The target is an Hsp20/alpha crystallin family protein from the Bacteroidota/Chlorobiota group: MYFYSNANSGNRSRGGDIFREIETITKEVAGKLKDYFEHVDAPAAVSHLQKQFRPAIDVTQDENNIYVRAEIPGVAKEDINVTMKGNGKIEISGVKTNVIPDTETVVTRGERRFGKFSRELDLPDGVDIDAENITAKFNNGVLLVTLPKSAKHSGVTINIQ

The starting minibinder is: SIKLSPEQIAELRRQLRRLDNGRARLAARFDGFSGEEQRRAQAQRMEQSEQANIIIPILAAQQ

Here is the predicted structure of the unmutated complex.
């Protein structure tokens, strides 16, 4: 009865899967960049031309939550990763891309920093985190991660028999 | 400093446009992806951004 009457079809091979299509582009670009590396020392040249971006971060807390605020201007939320580490640390990482030039623009002053970034921060000692309810919001270039503290120790009454 | 031929410059500009378009296409669909698909899109956008961050300074230095 439950034969694959509604299953789809599996073998239609939607080669139009956006993820596969993007992966193909990325591999082709990597190949082209490799060809250019044979003629230039691109890593050294790139390092010479730009300075690494490092987001500024505050960690605060109140009775119920820990708050992590990271200043990450000009980065889309899709390019920011937040990972809760098992050793009481939180990692905020991503890649800040230079503004896409719409034509042949000339840079006359280049103070902004770009590139891959990663900040690993210790959370306050002695605080249990309710990992299931961690939230993150990104507004006006500021990432706010809210880590609720576990209510286990504050909400349990031990009855003596 | 890096010195590129006009053909190499044109090729890098073409690749940069492809990366830009790919990232935009993932962004346009992002809210409609599942959680796993969103993580995959983020990883792909990050990789493409790293490639763009290699190309853009090279092109800027050719001016």
């Amino acid at each position: 009865m439950y034969f694959y009457s509604n299953a789809n079809s599996g073998n239609r091979s939607r080669g139009g899967d956006i993820f596969r299509e993007i992966e193909t582009i990325t591999k082709e670009v990597a190949g082209k960049l490799k060809d250019y590396f044979e003629h230039v020392d691109a890593p050294a040249a790139v390092s010479h031309l730009q300075k690494q971006f490092r987001p500024a971060i505050d960690v605060t807390q109140d009775e119920n939550n820990i708050y992590v605020r990271a200043e990450i201007p000009g980065v889309a939320k899709e390019d920011i990763n937040v990972t809760m580490k098992g050793n009481g640390k939180i990692e905020i990482s991503g890649v800040k891309t230079n503004v896409i030039p719409d034509t042949e623009t000339v840079v006359t002053r280049g103070e902004r920093r770009f590139g891959k970034f990663s900040r690993e921060l210790d959370l306050p000692d002695g605080v249990d985190i309710d990992a299931e309810n961690i939230t993150a919001k990104f507004n006006n270039g500021v990432l706010l991660v809210t880590l609720p503290k576990s209510a286990k120790h504050s909400g349990v009454t031990i009855n003596i028999q | 400093s890096i010195k590129l031929s006009p053909e190499q410059i044109a090729e890098l500009r073409r690749q940069l446009r492809r990366l830009d378009n790919g990232r935009a296409r993932l962004a346009a669909r992002f809210d409609g992806f599942s959680g796993e698909e969103q993580r995959r899109a983020q990883a792909q956008r990050m990789e493409q951004s790293e490639q763009a961050n290699i190309i853009i300074p090279i092109l800027a230095a050719q001016q």

All structures and binding effects here are computed predictions, not experimental findings.

What does N53S do in the binder's second helix? The candidate comes out behind the starting design in the prediction. Asparagine hydrogen-bonds to the backbone of target K96 and N98, while serine only grazes that loop and the pose shifts. Serine is probably too short, and the start remains the template.

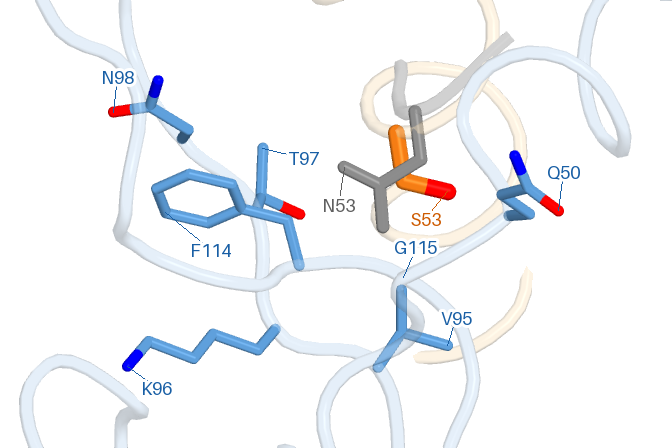
N53S near target K96, T97 and N98, with the old side chain gray, the new one orange and target residues blue. Here and below, any dashes link polar atoms that lie close in one sampled model; the text goes by what most predictions agree on, which may be fewer bonds.

How do E11D, D20E, F30M and Q42K fare together? Predicted affinity increases, and this becomes the template. In the first helix, D11 keeps the salt bridge to target K32 and adds a hydrogen bond to target Y36. M30 still meets target E78, while E20 and K42 make only glancing contacts. The new bond may help, but no edit is isolated.

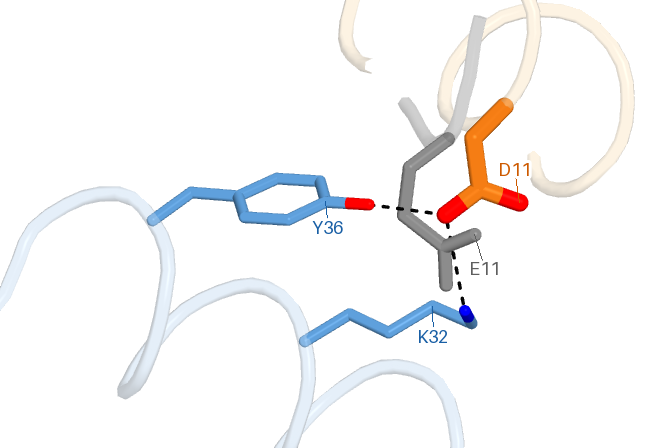
E11D beside target K32 and Y36.

What about I2G, D11S, R18V and A43L? The set is computed to be unfavorable and is dropped. Glycine gives up hydrophobic contact with target F37 and V40, serine loses the bonds to target K32 and Y36, and valine cannot pair with target E28 as arginine does. L43 finds no lasting partner.

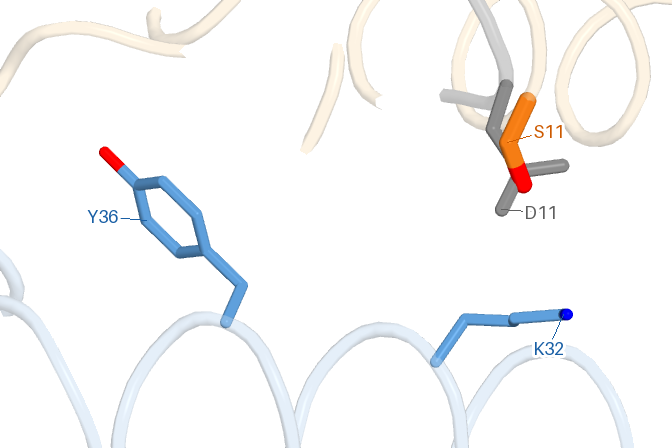
D11S with target K32 and Y36.

How does K42Y fare in the second helix? Predicted affinity decreases sharply, so lysine stays. It only brushes target E78, I80 and N81, but tyrosine has no stable contact at all and the pose moves. A flexible positive side chain may suit this acidic neighborhood better than a bulky ring.

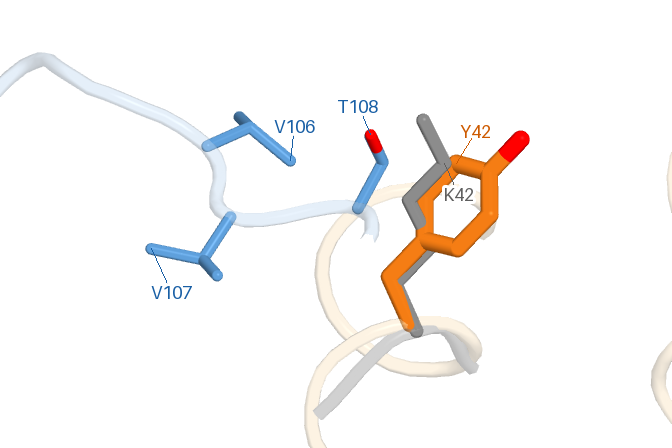
K42Y near target V106, V107 and T108, with the old binder laid onto the new pose.

What happens with R13E, R23E and F33K? This candidate falls far behind in the prediction and is discarded. In the template, R13 touches target T103, R23 pairs with target D79, and F33 lies against target I18 and F19. The variant cannot be placed reliably, so repulsion between E23 and target D79 is only a possible explanation.

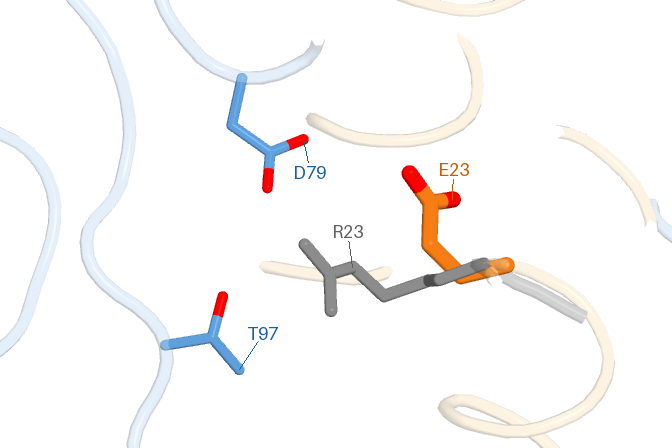
R23E near target D79 and T97, with the variant laid onto the earlier pose.

What does M30F do at the end of the first helix? It is computed to be favorable and joins the template. Both side chains rest against target E78, so the local contacts do not explain the gain. The stiffer ring may help seat this region, as binder K42 now hydrogen-bonds to the backbone of target I80.

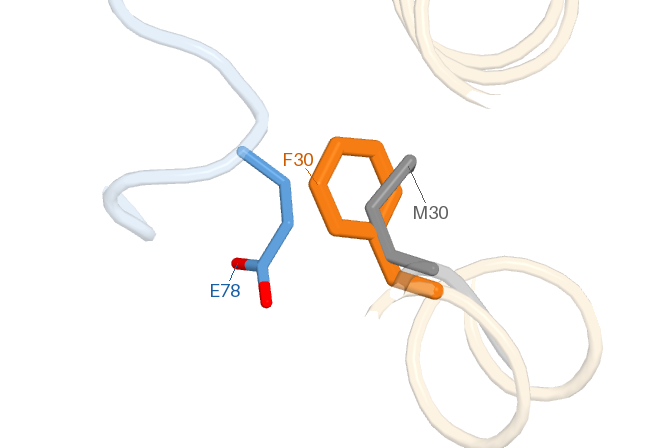
M30F beside target E78.

How does D11E compare? Predicted affinity decreases, and aspartate stays. Glutamate preserves the salt bridge to target K32 but loses the hydrogen bond to target Y36. Since the charge is unchanged, the shorter side chain seems better placed to engage both.

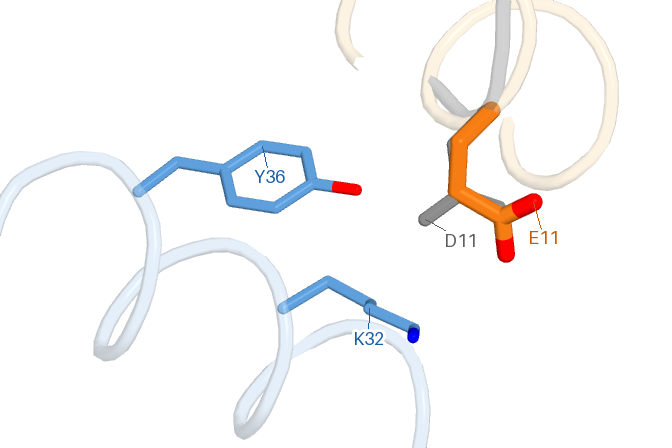
D11E next to target K32 and Y36.

What do L19V, R29N, F33Y and N53R do together? They are computed to be strongly unfavorable and are not kept. V19 and Y33 retain contact with target V29 and F19, respectively, but N29 loses target I18. R53 gives up the backbone bonds to target K96 and N98, a plausible contributor that cannot be separated from the others.

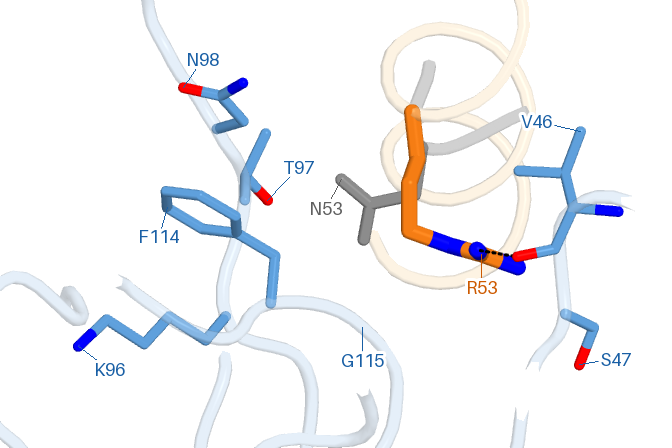
N53R among target V46, S47, K96, N98 and G115.

What about R25Q in the first helix? Predicted affinity is about the same, and the template keeps arginine. Glutamine still touches target I18 but loses the salt bridge to target E21, suggesting that this charge pair contributes little.

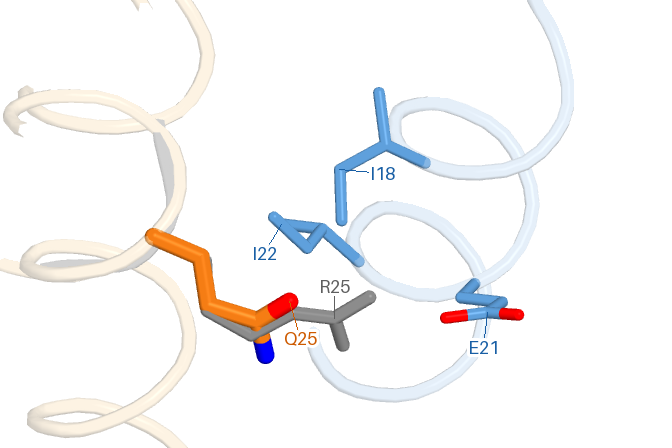
R25Q with target I18, E21 and I22.

How do Q44A, I56T and A61M fare in the second helix? The candidate comes out ahead in the prediction and becomes the template. T56 adds a hydrogen bond to the backbone of target N98 while staying against target I100. M61 offers a longer hydrophobic side chain to target L49, and A44 gives up a hydrogen bond to target T26. This comparison cannot divide the credit.

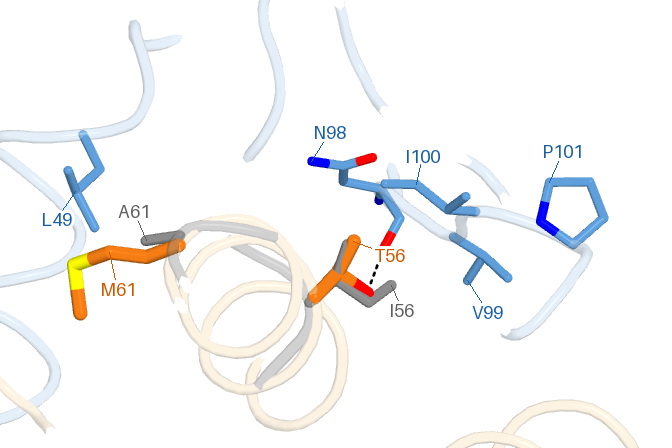
I56T and A61M near target L49, N98 and I100.

What follows from D11Q, L12I, F30Y and I58K? Predicted affinity decreases steeply, and the template stands. No reliable pose emerges, so explanations are tentative. Q11 removes the charge that pairs with target K32, and K58 puts a charge where isoleucine meets hydrophobic target F37 and V46. The effects of I12 and Y30 are unresolved.

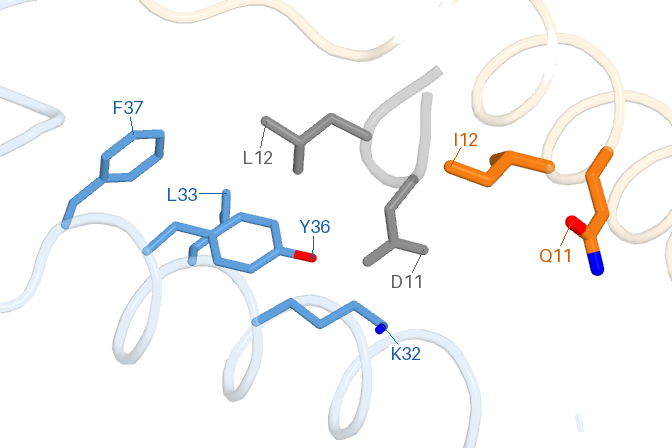
L12I and D11Q near target K32, L33, Y36 and F37, with the variant laid onto the earlier pose.

What does I58V do by itself? It is computed to be roughly neutral and is not adopted. Valine keeps contact with target F37 but no longer reaches target V46, so a slightly smaller hydrophobic residue appears tolerable.

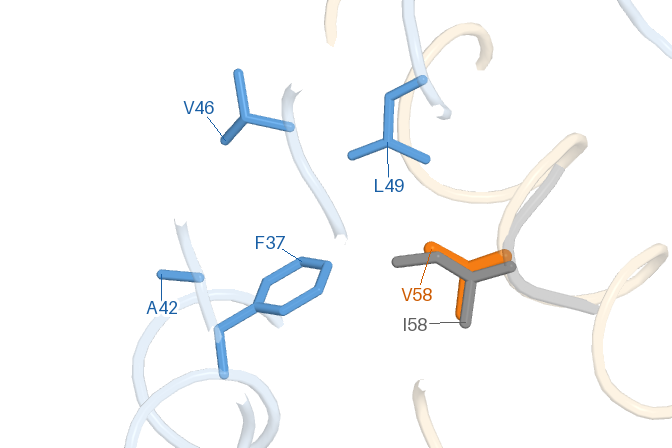
I58V near target F37 and V46.

How about R18M, N53Q and Q63F? This candidate comes out far behind in the prediction and is set aside. M18 stays against target I25 but loses the salt bridge to target E28. Q53 trades the backbone bonds to target K96 and N98 for one to target Q50, so keeping the amide does not preserve the geometry. Terminal F63 moves from target V106 to T105. Any of these may contribute.

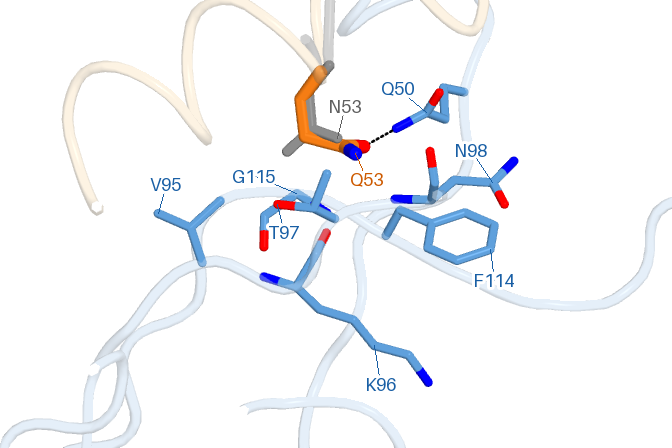
N53Q among target Q50, K96, T97 and N98.

What happens with L26H in the first helix? Predicted affinity decreases, so leucine stays. It nestles among target I18, F19 and I22, whereas histidine touches only I22. A polar ring probably suits this hydrophobic patch less well.

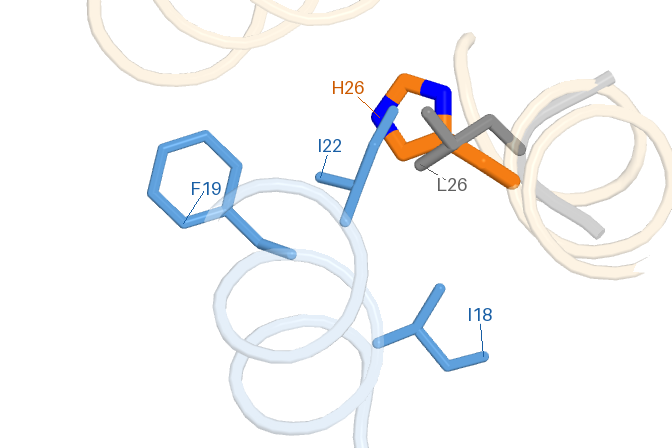
L26H beside target I18, F19 and I22.

What does T56I do alone? It is computed to be unfavorable, and threonine is retained. Isoleucine still touches target N98 and I100 but has no hydroxyl to bond with the N98 backbone. This supports a role for T56 in the earlier combined gain.

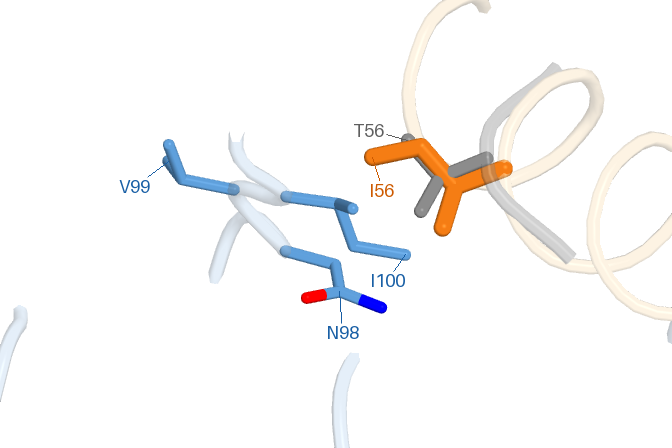
T56I with target N98, V99 and I100.

How do L26Y, F30Y, K42T and Q48H fare? They come out far behind in the prediction and are not carried forward. Y26 loses target I18, and T42 exchanges hydrogen bonds to target I80 and N81 for one to the target's E78 backbone. Y30 still meets target E78, and H48 adds contacts with target I22 and I25. The losses may outweigh the gains, though no single cause is established.

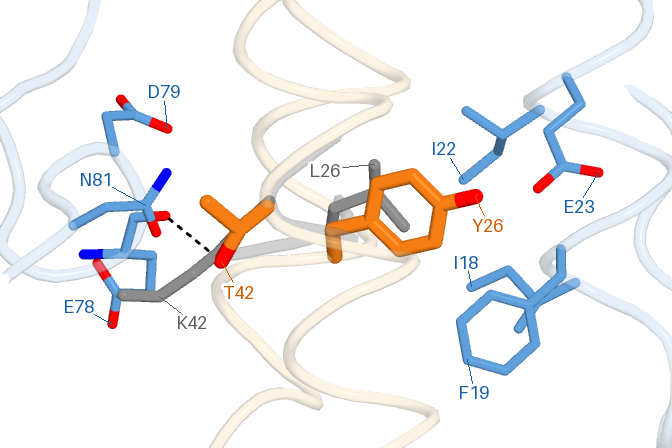
K42T and L26Y near target I18, F19, I22, E78, D79 and N81.

The best design overall carries E11D, D20E, Q42K, Q44A, I56T and A61M. It comes out far ahead of the start in the prediction, with a confidently modelled interface.

Its sequence is: SIKLSPEQIADLRRQLRRLENGRARLAARFDGFSGEEQRRAKAARMEQSEQANIITPILAMQQ

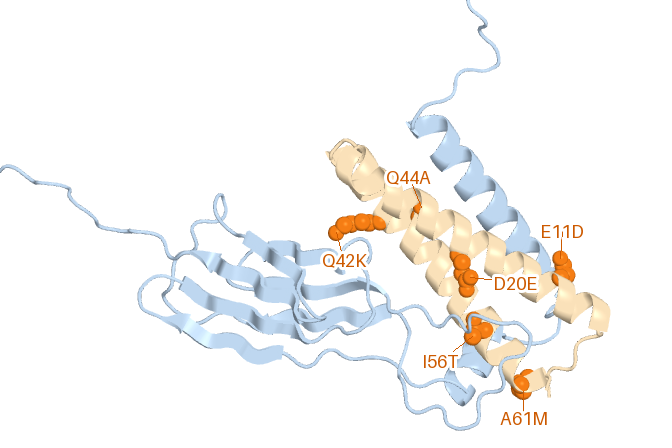
The final complex, with the target pale blue, the binder pale orange and side chains that differ from the start as orange spheres.

Against this target, the predictions favor hydrophobic side chains along its helices and well-placed polar groups along its loops. Binder L26 covers target I18, F19 and I22, with F33 also against F19, while isoleucine or valine at binder position 58 meets target F37. Binder N53 and T56 hydrogen-bond to the backbone of the target's K96 to N98 loop. Near target E78, the binder does better with phenylalanine than methionine at 30, and with lysine than tyrosine at 42. Short, acidic D11 on the binder engages both target K32 and Y36.

The predictions argue against shortening binder N53, lengthening D11, removing the T56 hydroxyl or placing a polar ring at 26. Less certainly, because the edits came in groups, they also discourage longer side chains at 53, a charge at 58 and charge reversal at 23, opposite target D79.